# Designing a minibinder for a hemerythrin-like domain

The target is a hemerythrin-like domain-containing protein from Flavobacteriaceae.

Target sequence: MKNEPIKRHTALQNLSREHHYILVFALRLQKGIAKKTELKPMQDYCNWFWETYLQTHFRLEEENLFVLLNPEHELIQRAKQEHLELISHFEKTFKTEANLTQLYQLLQKHIRFEERILFNYLQTHTSEDQLEAFQKSHRKQQFCGHWSHAFWK

The binder has 68 residues and three helices, and starts as: MSEAEELWDELWDLYWEAFDYPDEFFEYIFELMAELEEEEFDSEEEQEEALEEYIEKMEAALEEYDEQ

Predicted starting complex, target first:
């Protein structure tokens, strides 16, 4: 028997929308690699996306969202560890094709973990007051889906 | 709330529901959302028609999957 789907709590919806755009970024890298696109455009897009959006996304999660649960909770520890691993990949000075492949695969896995497990757990194991406080402290990011060198097409 | 905003909310609800499905099915729903976001519309009416079309596609896919 299938349970009713869990509707994404309003307080989490802005971060969940950001997750979609992060998955679009990962797909664009995946397509570029599959097409044997030149490395430089993918490196530039990756560095720009990290500096412009994703670094801030991770910071907001760790500083404002993850603190709603016990810091020793296994889901929080996993999320932070996956952030550290992703940060190490994004901050490499020179990204090879293999590095970019690892990066988009790890990113896809991480976002799916956050949506399927972490966010579902968070919204059912925190109070409405906690979620409202988080929502008030969270500033919405404007993810731009446009990048002038569409190497993935 | 405008009609387009209501349609976007409905579309997002369907998208988030799909995360609870297996990866291959989620990828289908994800790609529908990505396709819609790449479209450019000449008017709000054209956008609303596209939103309604994609909502129907996602609803049908979810219903078909659930009936298997």
């Amino acid at each position: 028997m299938k349970n009713e789907p869990i509707k994404r709590h309003t307080a989490l919806q802005n971060l969940s929308r950001e997750h979609h755009y992060i998955l679009v970024f990962a797909l664009r890298l995946q397509k570029g690699i599959a097409k044997k696109t030149e490395l430089k455009p993918m490196q530039d897009y990756c560095n720009w996306f990290w500096e412009t959006y994703l670094q801030t996304h991770f910071r907001l999660e760790e500083e404002n969202l993850f603190v709603l649960l016990n810091p020793e909770h296994e889901l929080i520890q996993r999320a932070k560890q996956e952030h550290l691993e992703l940060i190490s990949h994004f901050e490499k000075t020179f990204k090879t094709e293999a590095n970019l492949t690892q990066l988009y695969q790890l990113l896809q896995k991480h976002i799916r973990f956050e949506e399927r497990i972490l966010f579902n757990y968070l919204q059912t194991h925190t109070s409405e007051d906690q979620l409202e406080a988080f929502q008030k402290s969270h500033r919405k990011q404007q993810f731009c889906g446009h990048w002038s060198h569409a190497f993935w097409k | 709330m405008s009609e387009a905003e209501e349609l976007w909310d409905e579309l997002w609800d369907l998208y988030w529901e799909a995360f609870d499905y297996p990866d291959e099915f989620f990828e289908y729903i994800f790609e529908l959302m990505a396709e819609l976001e790449e479209e450019e519309f000449d008017s709000e009416e054209e956008q609303e028609e596209a939103l309604e079309e994609y909502i129907e596609k996602m609803e049908a896919a979810l219903e078909e999957y659930d009936e298997q």

The target's site combines a loop (Pro5 to Arg8) with two helical stretches, Gln13 to Arg28 and Ile111 to Asn120. All structures and binding outcomes here are computed predictions, not measurements. Each mutant is made from, and compared with, the current lead, which at first is the starting design. Mutations always refer to the binder.

## The aromatic face and its neighbors

What happens with glutamine in place of Tyr21 and leucine in place of Glu37? Predicted binding is much weaker. The binder's Tyr21, in the turn after helix 1, makes a backbone hydrogen bond to target Arg116, which glutamine only grazes. On helix 2, leucine rests against target His20 and Tyr21 but cannot replace glutamate's hydrogen bonds to them. Either loss could matter.

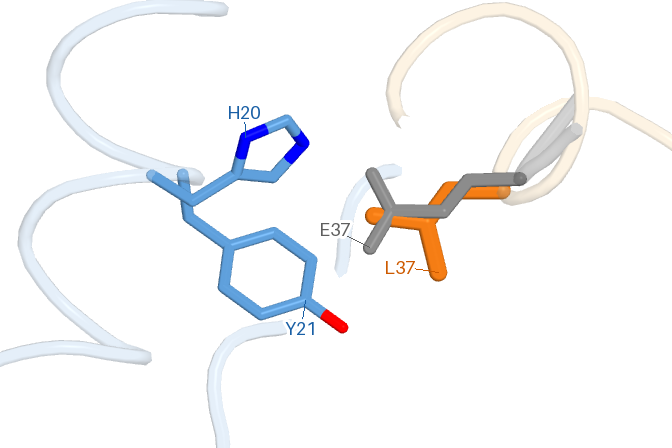
Leucine in place of Glu37 near target His20 and Tyr21, with the old side chain gray, the new one orange and target residues blue. Here and below, any dashes link polar atoms that lie close in one sampled model; a bond that most other predictions lack is treated as absent in the text.

How does the binder fare with serine in place of Trp16 and methionine in place of Phe26? Predicted affinity decreases sharply. From helix 1, Trp16 spreads over target Arg8, Gln13, Ser16 and Arg17, a patch serine is too small to cover. On helix 2, methionine gives up Phe26's contact with target Leu23. Lost packing is a plausible cause, though the two mutations cannot be separated.

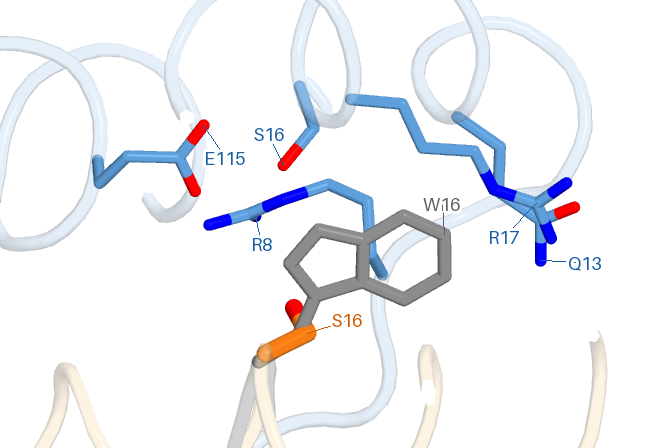
Serine in place of Trp16, with target Arg8, Gln13, Ser16, Arg17 and Glu115.

What about leucine in place of Phe26 alone? The calculation disfavors it. Leucine lies against target Arg112 instead of Leu23, while binder Glu37 gains packing with target His20. The aromatic ring may simply reach the nonpolar Leu23 better.

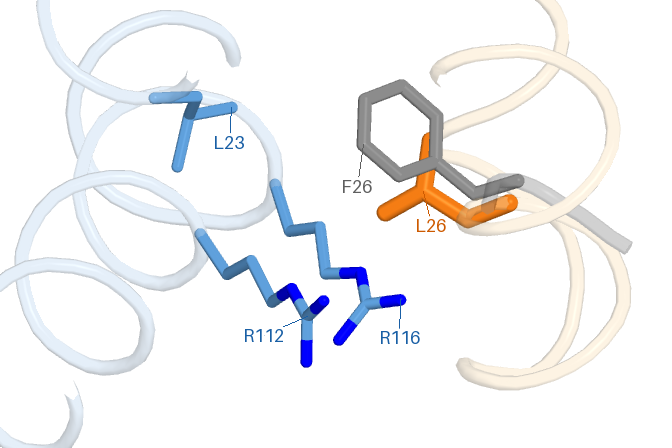
Leucine in place of Phe26, with target Leu23, Arg112 and Arg116.

What follows from threonine in place of Trp12 and glutamine in place of Asp66? The pair is predicted to be very damaging. Trp12, on helix 1, covers target Arg17 and His20, whereas threonine finds no stable partner. On helix 3, neutral glutamine drops aspartate's salt bridge to target Lys2. Binder Asp13 also loses its bridge to target Lys7, and binder Glu37 its hold on target Tyr21, so the cost may be widely spread.

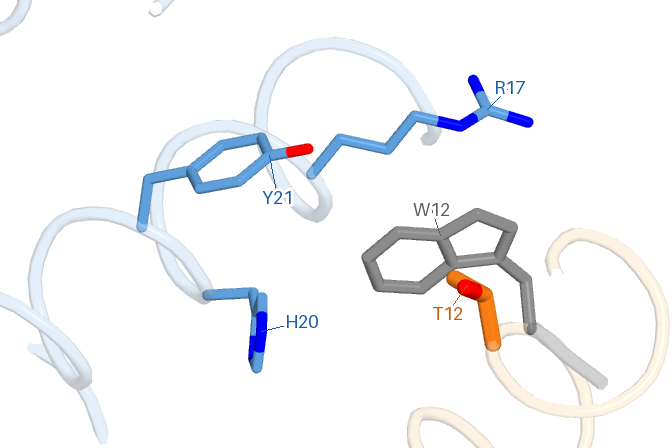
Threonine in place of Trp12, with target Arg17, His20 and Tyr21.

How do isoleucine in place of Pro22 and lysine in place of Phe30 perform? Predicted binding is far weaker, and the mutant cannot be placed reliably on the target. Phe30, on helix 2, nestles among target His20, Leu23, Val24 and Leu27, a largely nonpolar patch that should suit a charge poorly. Pro22 only skims target Arg116, but may help shape the turn.

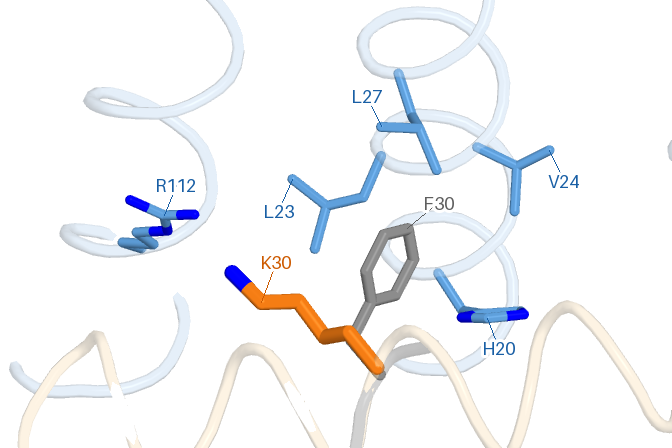
Lysine in place of Phe30, laid onto the earlier design's pose, with target His20, Leu23, Val24, Leu27 and Arg112.

## Around the target's His20 helix

What does leucine in place of Tyr15 do? It is predicted to be tolerated, with no real gain, so the current lead stays. This helix 1 position loses its hydrogen bond to target His20 but still leans on the ring, and binder Trp12, Glu27 and Glu37 pick up packing. The hydroxyl appears dispensable.

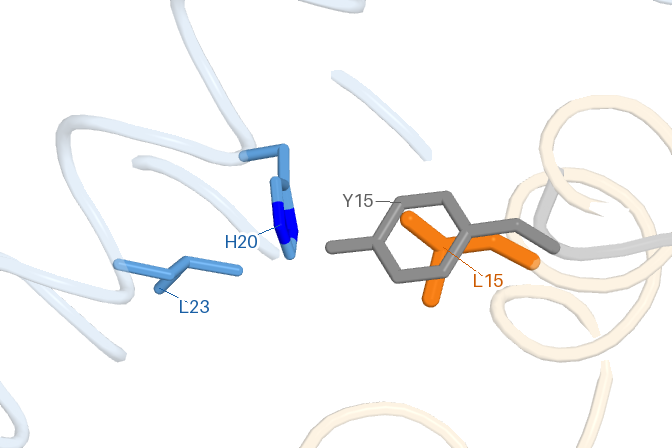
Leucine in place of Tyr15, with target His20 and Leu23.

What comes of tyrosine in place of Pro22 and tryptophan in place of Phe26? The calculation strongly disfavors this mutant. Tryptophan keeps target Leu23 and adds Arg112, while tyrosine only brushes target Lys2. Despite some new contacts elsewhere, binder Trp16 leaves target Gln13 and Arg17, and binder Tyr21 loses its backbone bond to target Arg116. Added bulk or a reshaped turn may shift the binder.

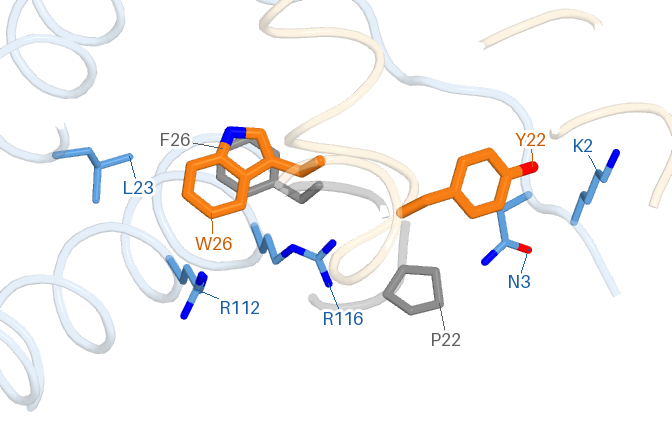
Tryptophan in place of Phe26 and tyrosine in place of Pro22, with target Lys2, Asn3, Leu23, Arg112 and Arg116.

What if serine in place of Trp16 comes with alanine in place of Met33? Predicted affinity decreases greatly. Serine again leaves tryptophan's patch bare, and on helix 2 alanine hardly reaches target His20, which methionine covers. Binder Glu37 loses both hydrogen bonds, and new contacts from binder Asp20 to target Pro5 and Ile6 evidently do not compensate. Both Ser16 mutants implicate the tryptophan, though neither isolates it.

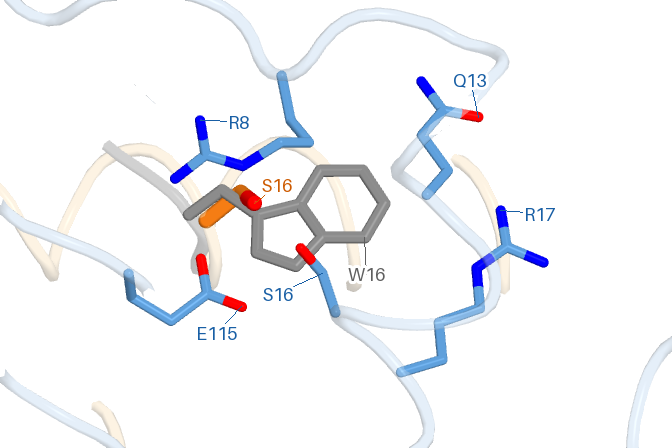
Serine in place of Trp16, with target Arg8, Gln13, Ser16, Arg17 and Glu115.

What is the effect of serine in place of Ala34? It is predicted to be highly damaging. Both residues make only glancing contact from helix 2 with target His20 and Val24, so the contacts do not explain this. Serine's polarity or lower helix propensity might.

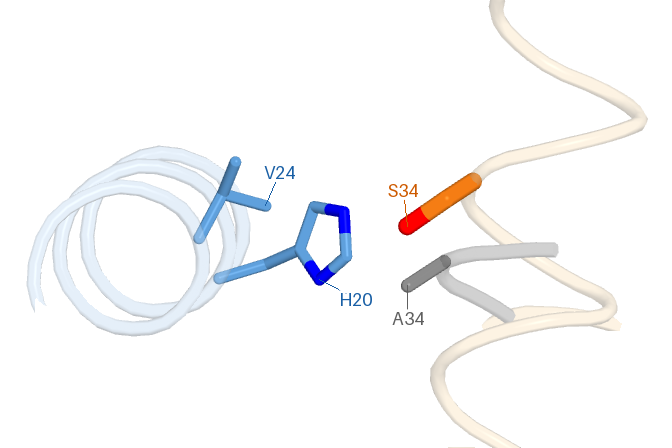
Serine in place of Ala34, with target His20 and Val24.

## The turn after helix 1

How does aspartate in place of Tyr21 fare? Predicted binding is much weaker. The backbone hydrogen bond to target Arg116 survives, leaving no clear cause among the contacts. Since the glutamine mutant also loses heavily, the ring may support the binder's own turn.

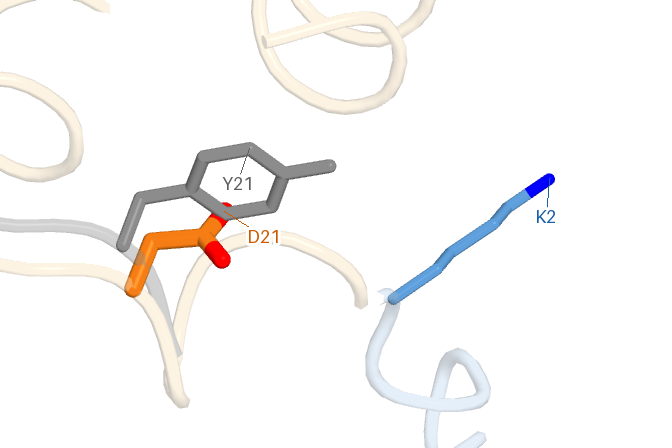
Aspartate in place of the binder's Tyr21, with target Lys2.

And glutamine in place of Asp20? Predicted affinity increases, and this mutant becomes the current lead. At the end of helix 1, aspartate's hydrogen bond to target Asn120 gives way to packing against target Ile6. A longer, uncharged side chain probably suits that nonpolar neighbor better.

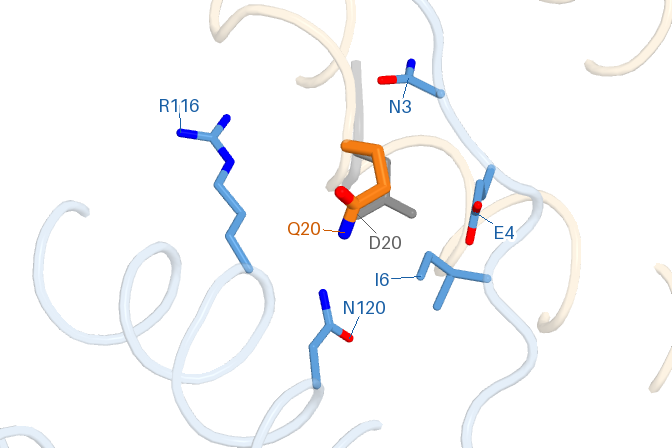
Glutamine in place of Asp20, with target Asn3, Glu4, Ile6, Arg116 and Asn120.

## Along helices 1 and 2

With Gln20 carried forward, what do methionine in place of Tyr15 and arginine in place of Glu27 do? They are predicted to be very damaging. Methionine scarcely meets target His20. Arginine hydrogen-bonds to target Gln30 but forfeits glutamate's salt bridge to target Arg112, and may repel it. Binder Trp16 and Phe19 also shed packing. Charge reversal is a reasonable suspect, but is not tested alone.

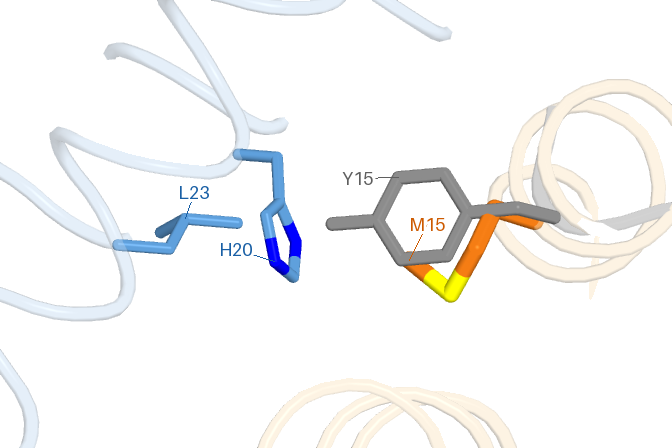
Methionine in place of Tyr15, with target His20 and Leu23.

What does leucine in place of Phe26 do in this background? Predicted affinity decreases steeply. As before, leucine trades target Leu23 for Arg112, which does not explain why the penalty is larger here.

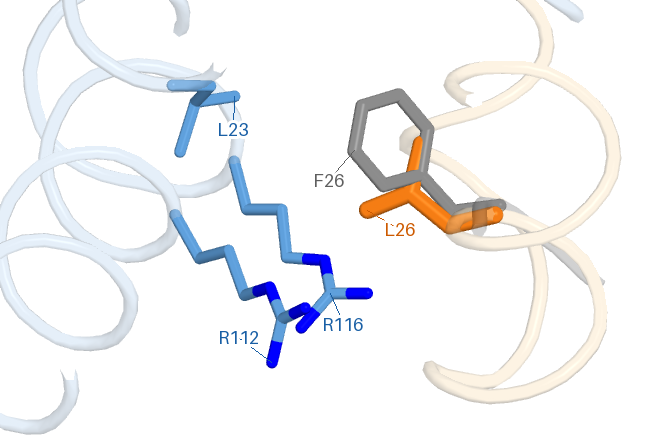
Leucine in place of Phe26, with target Leu23, Arg112 and Arg116.

What about glutamine in place of Glu38? Predicted binding is essentially unchanged, and the current lead stays. Both side chains only skirt target Arg28 from helix 2, so the charge seems to contribute little in this design.

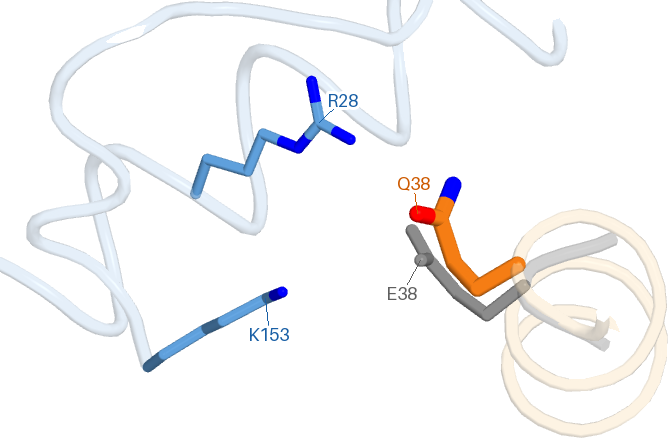
Glutamine in place of Glu38, with target Arg28 and Lys153.

What results from tyrosine in place of Phe19 and threonine in place of Glu37? The calculation favors the pair, and both mutations join the current lead. On helix 1, tyrosine keeps phenylalanine's packing with target Leu23, Glu115 and Arg116 and its backbone bond to Arg116, but lets go of Arg112. Threonine loses the hydrogen bond to target Tyr21, keeps the one to His20, and lies against both rings. Its hydroxyl and methyl may suit this partly polar spot, but neither mutation can take sole credit.

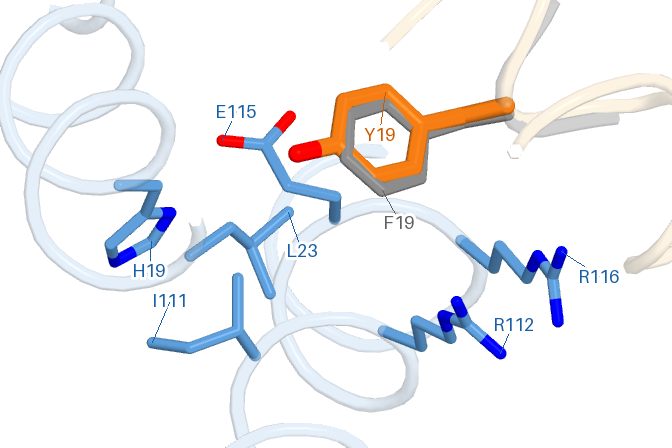
Tyrosine in place of Phe19, with target His19, Leu23, Ile111, Arg112, Glu115 and Arg116.

How does leucine in place of Phe26 fare alongside Tyr19, Gln20 and Thr37? It is predicted to be tolerated, without displacing the current lead. Leucine again swaps target Leu23 for Arg112, while binder Tyr19 loses target Leu23 and binder Gln20 loses target Ile6. These contacts do not explain the milder result; the value of Phe26 seems to depend on its surroundings.

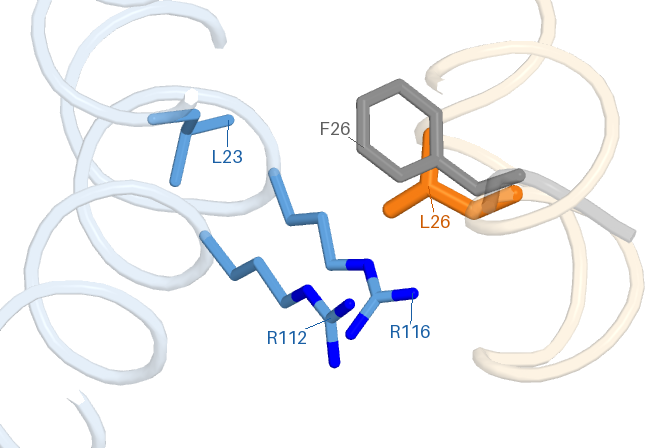
Leucine in place of Phe26, with target Leu23, Arg112 and Arg116.

## What the target wants

The best design carries Tyr19, Gln20 and Thr37. Its predicted binding is much stronger than the start's, and its interface is modeled with confidence.

Final sequence: MSEAEELWDELWDLYWEAYQYPDEFFEYIFELMAELTEEEFDSEEEQEEALEEYIEKMEAALEEYDEQ

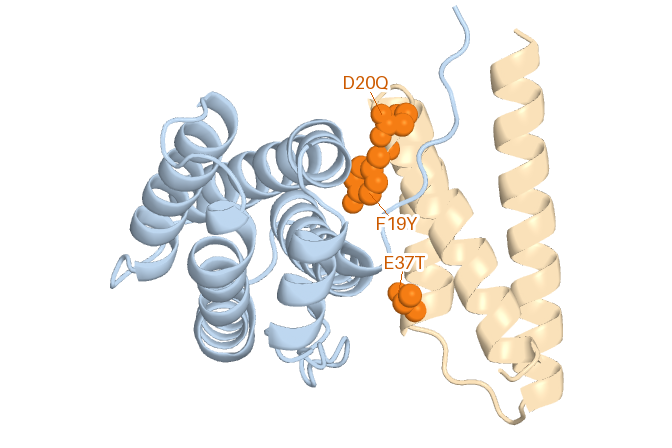
The final complex, with the target pale blue, the binder pale orange and the side chains that differ from the start as orange spheres.

The predictions favor a broad aromatic face on the binder: Trp12 and Trp16 around target Arg17, Tyr19 between target Leu23 and Arg116, and Phe30 on the nonpolar patch by target Val24. Phe26 is the safer choice against target Leu23. Target His20 is surrounded by binder Tyr15 (leucine also serves), Met33 and the small, polar Thr37.

At the edges, the favored design has neutral Gln20 against target Ile6 and keeps Tyr21 and Pro22 in the turn. Its acids meet the target's bases: Asp13 with Lys7, Asp23 with Arg112 and Arg116, and Glu27 with Arg112. Binder Glu38 also bridges to target Arg28, though its charge appears optional in an earlier lead.

The calculation most directly disfavors aspartate at binder position 21 and serine at 34. On the less certain evidence of paired mutations, it also argues against shrinking either tryptophan, replacing Pro22, or putting positive charge at binder positions 27 and 30.